Side-chain changes in a minibinder against an Actinomycetes carrier domain-containing protein

The target is a carrier domain-containing protein from Actinomycetes, or possibly one domain of it.

Target sequence: MDHVCDDPQGEHSVTTSERPPGPAPLAPPDEERVLAEIAALIVEVLGDYAPDPAEIRPETLFGDDLELESIDLVMLSGRLQERYGEQVNFAEFVASLEIDEVIELSVGRLVDHVLHSLGAAPEAGATPWS

Starting binder sequence: PSPSEIKKKIIIITLRIVAMKIANELLKEGKAKDIEDLIDKIYEKLKELDEELGDVFYEKIERKRRRNN

Co-folded model of the target and the binder:
């Protein structure tokens, strides 16, 4: 009983040699990182009155919750530009808002503004299909 | 709510918007050397626009400086 071992599996190279997909920017780490960085800047601006940075959440309001005044917003604008560069202009963002939007401005909207200003959102849409 | 308290709230909101419009102009033109210079130049422009807005902003500057000693 002789059996010829023809193993066609040696020809089943089903492994694609296409490039592995790059890191998908779908993950929240960029949002969490930017939130933490912004929270740290807010704490620096508020000083002794600052909450614990971990208590600063996307739904936190600059006015009603943090009680930031005009000078605090100005200082934050300067610190944001120092941290992220000229493409992040918080003062321009706020200047474009309606009064109701300024009253209800949340930390999460600043996080989104920073992410969009740095261009991270368009790269997040890339599909690494081949 | 007293009329004085309503006026104070209006001034605070107005100051946020106007100060940030001035900050935007200064930052776009590269006319501020640092954050302290930015604050000083905003104060100067606020005072030119409206003495009360300038005075309220100046009080906030002084309050911040006293905390930092």
């Amino acid at each position: 009983m002789d059996h010829v071992c023809d193993d066609p599996q040696g020809e089943h190279s089903v492994t694609t040699s296409e490039r592995p997909p790059g890191p998908a920017p779908l993950a929240p780490p960029d949002e969490e990182r930017v939130l933490a960085e912004i929270a740290a800047l807010i704490v620096e601006v508020l000083g002794d009155y600052a909450p614990d940075p971990a208590e600063i959440r996307p739904e936190t309001l600059f006015g009603d919750d943090l009680e930031l005044e005009s000078i605090d917003l100005v200082m934050l604008s300067g610190r944001l530009q120092e941290r992220y560069g000229e493409q992040v202009n918080f003062a321009e963002f706020v200047a474009s808002l309606e009064i109701d939007e300024v009253i209800e401005l949340s930390v999460g909207r600043l996080v989104d503004h920073v992410l969009h200003s740095l261009g991270a959102a368009p790269e997040a849409g890339a599909t690494p299909w081949s | 709510p007293s009329p004085s308290e309503i006026k104070k709230k209006i001034i605070i909101i107005t100051l946020r918007i106007v100060a940030m419009k001035i900050a935007n102009e200064l930052l776009k033109e590269g006319k501020a050397k640092d954050i302290e210079d930015l604050i000083d130049k905003i104060y100067e422009k606020l005072k030119e626009l409206d003495e009360e807005l300038g005075d309220v902003f100046y009080e906030k500057i002084e309050r911040k400086r006293r905390r930092n000693n």

Every structure and every effect on binding described here comes from computation, and none has been measured.

What happens when the binder's Asp50, a loop residue with no steady hold on the target, changes to Lys? The charge reversal is computed to be unfavorable. Lys50 makes no lasting contact either, so the contacts do not explain the result. The starting design remains the template, the best design so far, on which each step builds.

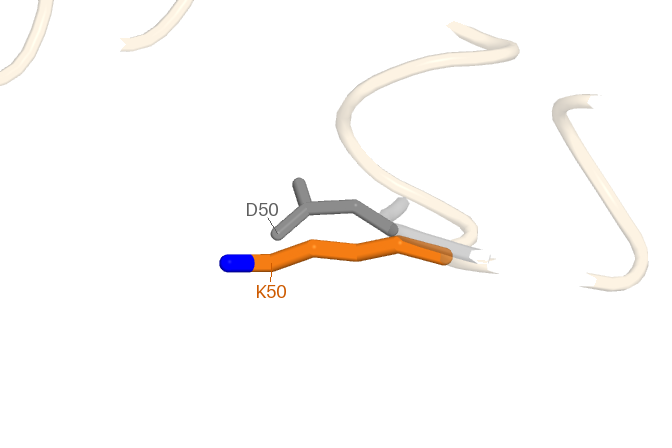
Asp50 to Lys, with the old side chain gray and the new one orange; target residues, blue in close-ups, are too distant to appear here. The close-ups each come from a single predicted structure, whose polar contacts are dashed; the description keeps to bonds found in a majority of the models.

How does Leu27 to Met fare in the binder's first helix, where leucine only grazes the target's Gln81, Asn89 and Ala91? This change is expected to enhance affinity, and it enters the template. Met27 settles against Gln81, probably because its longer, unbranched side chain reaches a surface that leucine cannot quite cover.

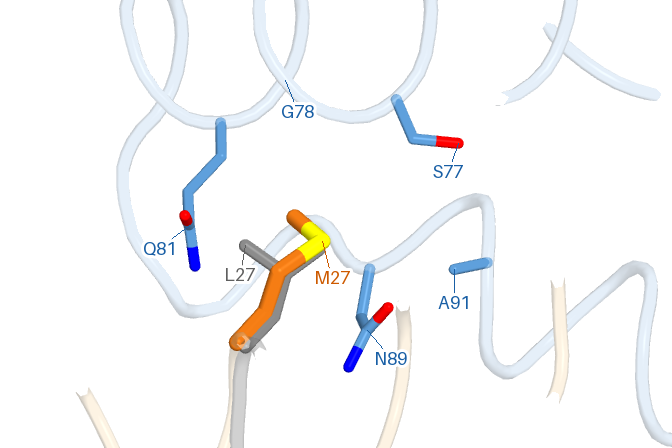
Leu27 to Met, with target residues including Gln81, Asn89 and Ala91.

What if Ile17 to Met is paired with Lys21 to Asp, also in the first helix? Ile17 rests on the target's Ile99 and Val102, while Lys21 lies against its Ala95 and hydrogen bonds to that residue's backbone. Together the changes are expected to reduce affinity, and neither is kept. Met17 holds only Ile99, Asp21 hardly reaches Ala95, and the binder's Ile35 leaves the target's Glu82. Poorer packing or the missing hydrogen bond could be responsible.

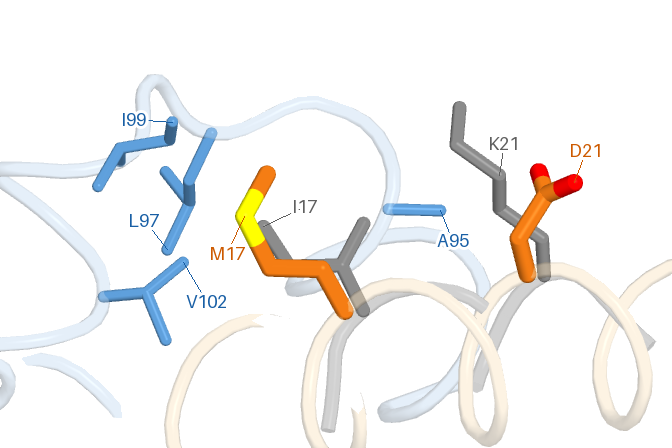
Ile17 to Met and Lys21 to Asp, near the target's Ala95, Leu97, Ile99 and Val102.

Does Leu15 to Gln suit the spot where the first helix leans on the target's Ser70? The step is computed to be strongly unfavorable, so leucine stays. Gln15 forms a hydrogen bond to Ser70, but the binder's Ile35 and Ile39 lose touch with the target's Glu82 and Met75, respectively. The cost may lie in this loosening elsewhere more than in polarity at position 15 itself.

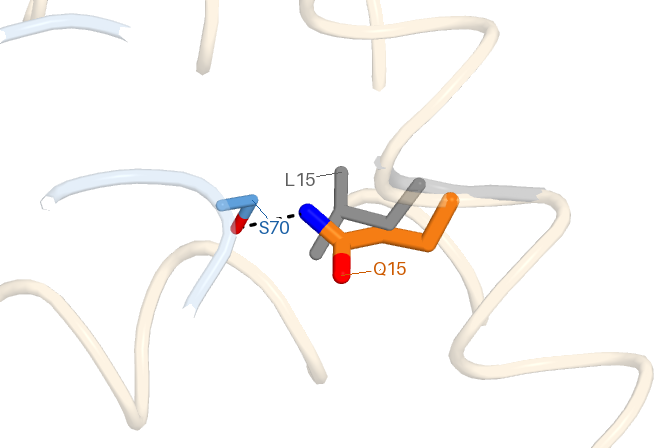
Leu15 to Gln, beside the target's Ser70.

What comes of Asn24 to Ala, where the first helix hydrogen bonds to the target's Asn89 and sits against Ala91 and Glu92? The change is computed to be favorable and joins Met27 in the template. Ala24 keeps that packing and bonds to Asn89 through its backbone, although the binder's Arg16 and Ile39 let go of the target's Ser70 and Met75. Alanine is small and favors helices more than asparagine does, which may suit this close approach.

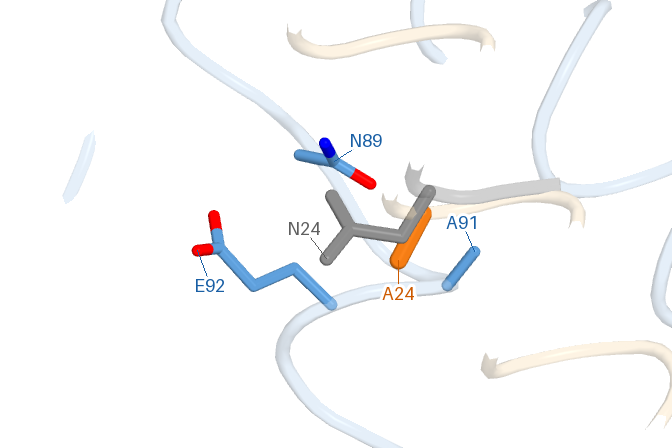
Asn24 to Ala, facing the target's Asn89, Ala91 and Glu92.

In the third helix, what does Lys60 to Arg do? The lysine touches the target's Glu69 and Ile71 and forms a salt bridge with Glu69. Arginine is expected to reduce affinity and is set aside. It retains those contacts, reaches the target's Tyr49 and adds a salt bridge to Asp72, while the binder's Ala24 loses its bond to Asn89. The contacts give no clear reason, though exposed salt bridges often barely repay the cost of displacing water.

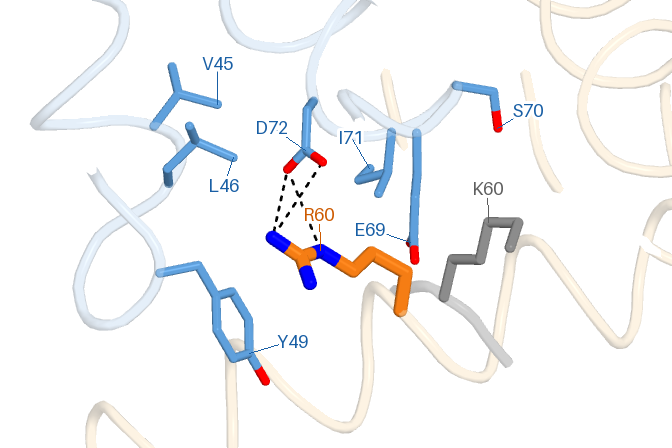
Lys60 to Arg, with target residues including Tyr49, Glu69, Ile71 and Asp72.

How is Met20 to Tyr received, given that this first-helix methionine nestles among the target's Leu73, Val74, Phe90, Ala91 and Val94? It is expected to reduce affinity sharply, and the template keeps methionine. Tyr20 hydrogen bonds to the target's Ser77 and the backbone of Leu73 but gives up Val74. The binder's Ala24, Lys64 and Arg67 also lose interactions. A rigid ring with a polar tip probably fits this hydrophobic patch less well than a flexible chain.

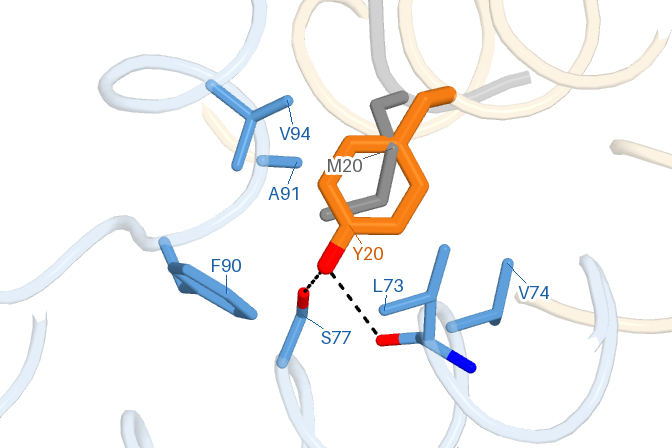
Met20 to Tyr, among the target's Leu73, Val74, Ser77, Phe90, Ala91 and Val94.

What follows from combining Ile35 to His with Lys64 to Val? In the second helix, Ile35 covers the target's Met75, Gly78, Arg79 and Glu82. In the third, Lys64 touches the target's Ile71, hydrogen bonds to the Val45 backbone and pairs with Asp72. The combination is computed to be highly unfavorable and is dropped. His35 has no stable contact, Val64 offers only packing against Ile71 and Met75, and the binder's Arg67 loses its hydrogen bond to the target's Tyr49. Both sites give up plausible anchors, so neither can be singled out.

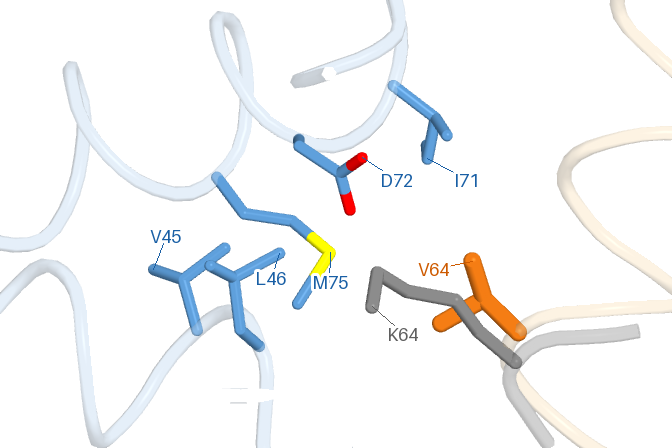
Lys64 to Val, near the target's Val45, Leu46, Ile71, Asp72 and Met75.

Does Asn69 to Glu matter at the binder's C-terminus, where asparagine has no regular partner on the target? Predicted affinity is essentially unchanged, and the template stays as it is. The new glutamate finds no partner either, presumably leaving its charge in the solvent.

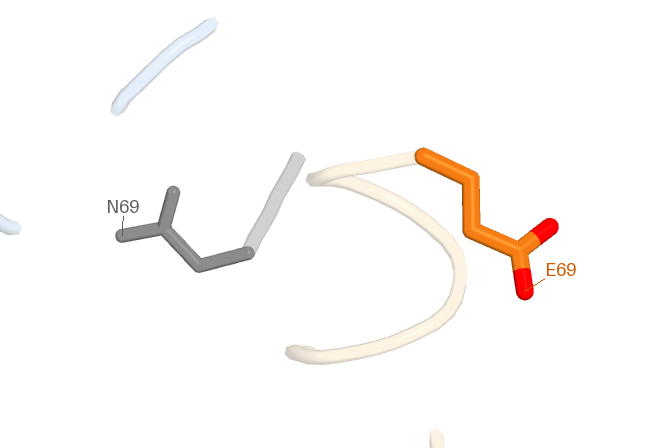
Asn69 to Glu, with the old binder overlaid on the new pose and no target residue near enough to draw.

And what of Asn68 to Tyr, next door at the end of the third helix, where asparagine also lacks a steady contact? This step is computed to be about neutral and is not carried forward. Tyr68 does not engage the target in any lasting way, which may be why its bulk matters little. The bond from the binder's Ala24 to the target's Asn89 disappears without evident cost.

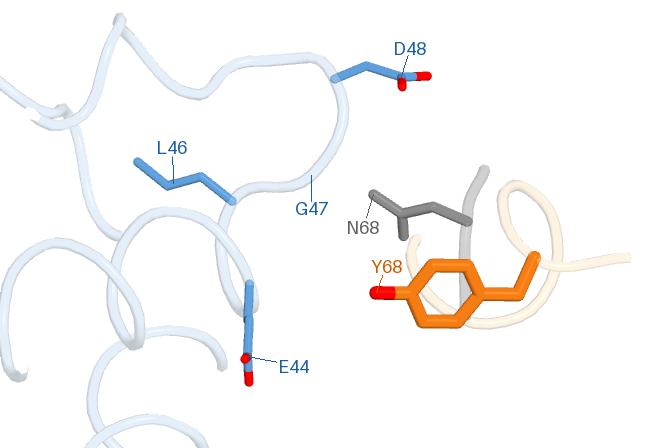
Asn68 to Tyr, with the target's Glu44, Leu46, Gly47 and Asp48.

How do Ile39 to Tyr and Lys60 to His behave together? Ile39, in the second helix, rests on the target's Ile71, and Lys60 touches Ile71 while pairing with Glu69. The pair is computed to be unfavorable, leaving the template unchanged. Tyr39 meets Ile71 and Val74 and hydrogen bonds to the Ile71 backbone, while His60 keeps its packing without the salt bridge. The binder's Ala23 gains contact with Val74, but Ile35 leaves the target's Gly78 and Arg79. The ring may displace the second helix, though histidine could also contribute.

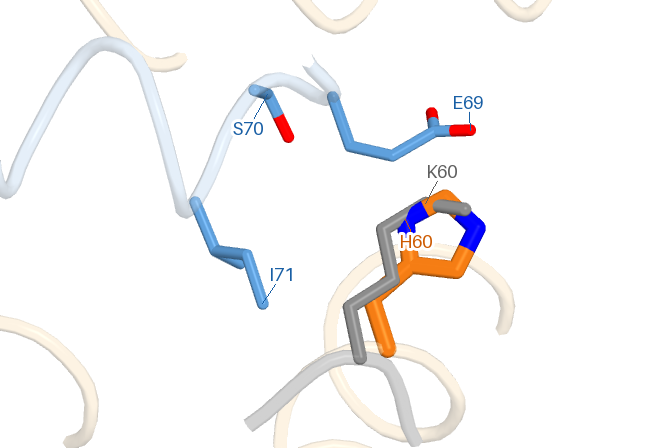
Lys60 to His, beside the target's Glu69, Ser70 and Ile71.

What about Leu15 to Ser with Ile39 to Phe, replacing side chains that lie on the target's Ser70 and Ile71, respectively? These changes are expected to reduce affinity greatly, and both are discarded. Ser15 makes no steady contact, whereas Phe39 spreads over the target's Ile71, Val74 and Met75. The first helix gains some packing, but the binder's Ile35 parts from the target's Gly78, Arg79 and Glu82. A ring at position 39 may again be unsettling its neighbor, although the serine's share is unknown.

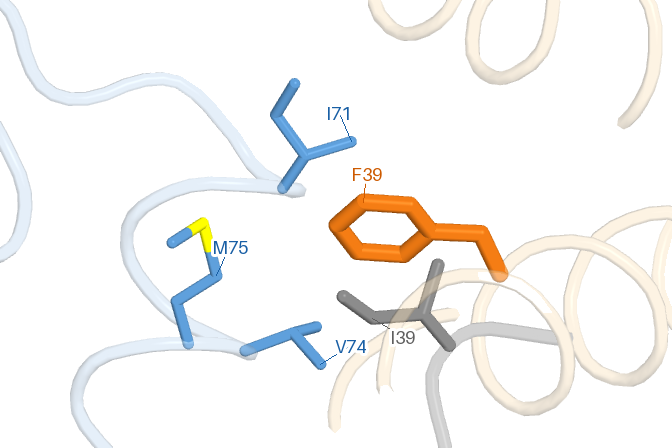
Ile39 to Phe, against the target's Ile71, Val74 and Met75.

What does Met20 to Ile do in the hydrophobic patch formed by the target's Leu73, Val74, Phe90, Ala91 and Val94? The computed effect is strongly unfavorable, so Met20 remains. Ile20 still touches Leu73, Ala91 and Val94 but misses Val74 and Phe90, and the binder's Arg67 loses its hydrogen bond to Tyr49. Taken with the tyrosine result, this suggests that the patch needs methionine's reach and flexibility as well as its nonpolar character.

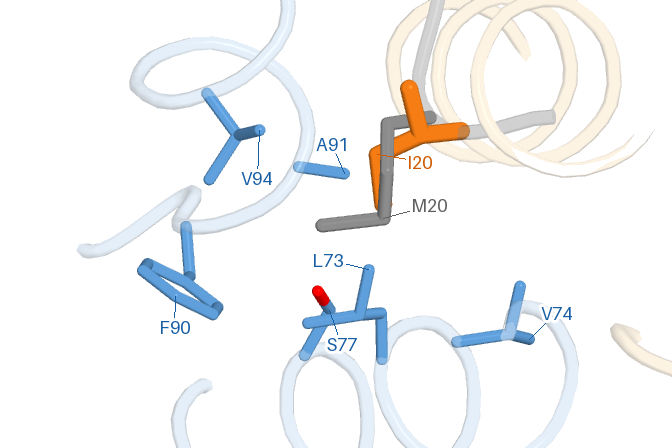
Met20 to Ile, with target residues including Leu73, Val74, Phe90 and Val94.

How does the template respond to Ile39 to Ala, where isoleucine meets the target's Ile71? A large reduction in affinity is expected, and the change is not adopted. Ala39 only brushes Ile71, the binder's Ile35 loses the target's Arg79 and Glu82, and Ala24 loses its bond to Asn89. A medium-sized hydrophobic side chain seems to help seat the second helix, with alanine too small and the aromatic rings possibly too large.

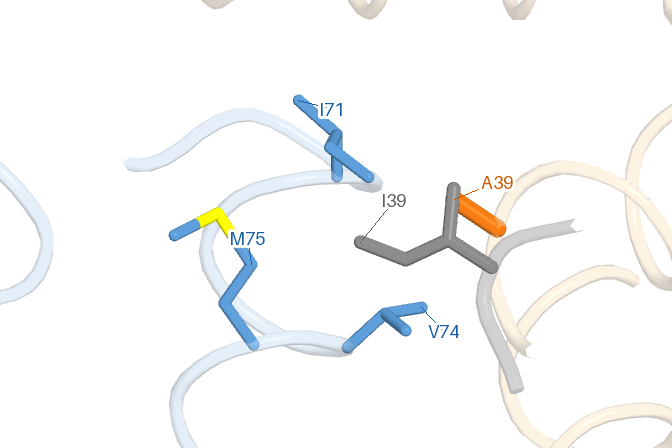
Ile39 to Ala, opposite the target's Ile71, Val74 and Met75.

What results from Leu15 to Glu alongside Arg16 to Gly? In the template's first helix, Leu15 touches the target's Ser70, and Arg16 lies along its Leu73 and Val102. Affinity is expected to stay about the same, and the template is retained. Glu15 hydrogen bonds to Ser70, which Gly16 scarcely reaches. The binder's Met27 gains the target's Asn89, while Met20 loses Phe90. The contacts do not explain why this pair is tolerated when Gln15 is not, but position 15 evidently need not always be hydrophobic.

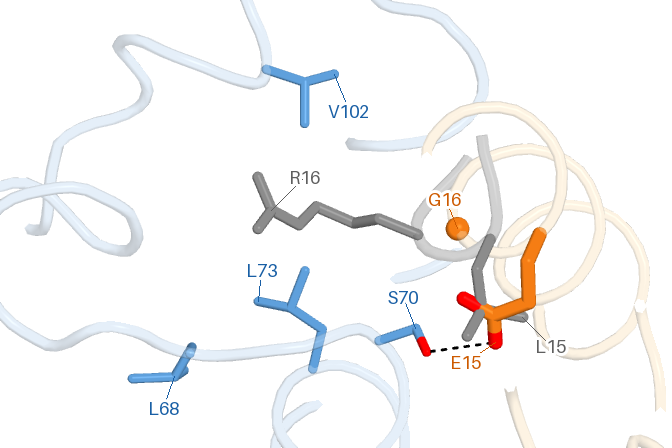
Leu15 to Glu and Arg16 to Gly, near the target's Leu68, Ser70, Leu73 and Val102.

What happens when Ile12 to Arg accompanies Lys60 to Leu? Ile12, in the first helix, has no steady contact, while Lys60 touches the target's Ile71 and forms a salt bridge with Glu69. The step is expected to enhance affinity, and both changes enter the template. Arg12 now pairs with Glu69, as does the binder's Arg16, which also regains the target's Ser70. Leu60 rests on Glu69 alone, and the links from Ala24 to Asn89 and from Ile35 to Glu82 lapse. Meeting Glu69 with positive charge from the first helix may be the advantage, but neither change is tested alone.

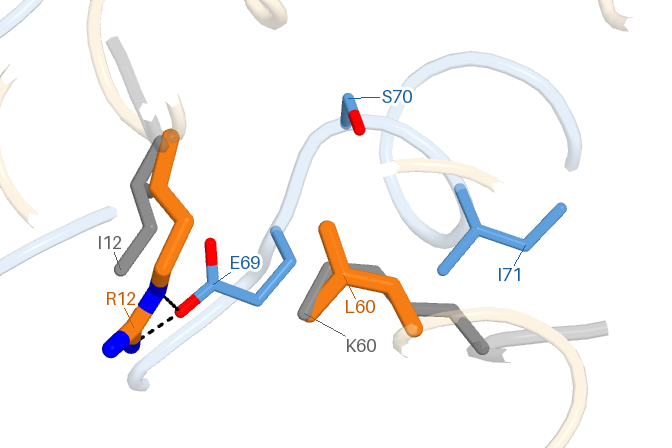
Ile12 to Arg and Lys60 to Leu, around the target's Glu69, Ser70 and Ile71.

Which design comes out best overall? It carries Ile12 to Arg, Asn24 to Ala, Leu27 to Met and Lys60 to Leu. Together these are expected to enhance affinity greatly over the start, and the interface is predicted with confidence.

Final binder sequence: PSPSEIKKKIIRITLRIVAMKIAAELMKEGKAKDIEDLIDKIYEKLKELDEELGDVFYELIERKRRRNN

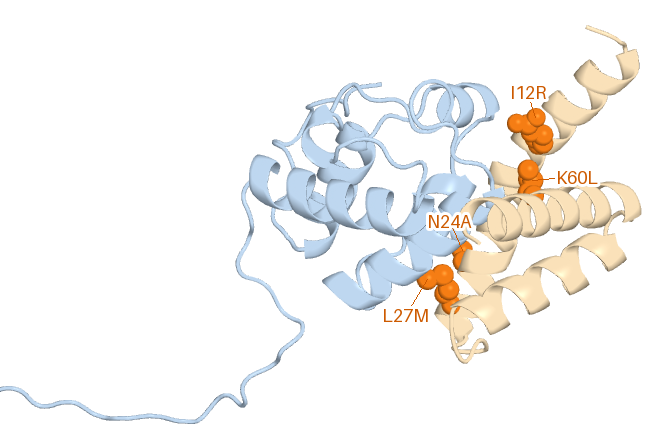
The whole final complex, with the target pale blue, the binder pale orange and the side chains that differ from the start as orange spheres.

What, then, does this target want from a binder? The predictions favor a closely fitted hydrophobic center. On the binder, flexible Met20 fills the patch around the target's Leu73, Val74 and Phe90, Ile17 covers Ile99 and Val102, Ile39 meets Ile71, and Ile35 lies on Met75 and Gly78. Nearby, they favor a small alanine at binder position 24 and a long methionine at 27.

Around that center, the predictions favor positive side chains facing the target's acids: Arg12, Arg16 and Arg63 at Glu69, Lys64 at Asp72, and Lys28 at Glu92. Position 60 can be leucine, at least alongside Arg12. They argue against Tyr or Ile at binder position 20, Ala at 39, Gln at 15, Arg at 60 and Lys at 50. Paired changes also cast doubt on rings at 39 and on replacing Ile17 and Lys21, or Ile35 and Lys64, while the changes at the C-terminal end offer nothing. An added hydrogen bond or salt bridge is no guarantee of better predicted binding, especially when existing packing is lost.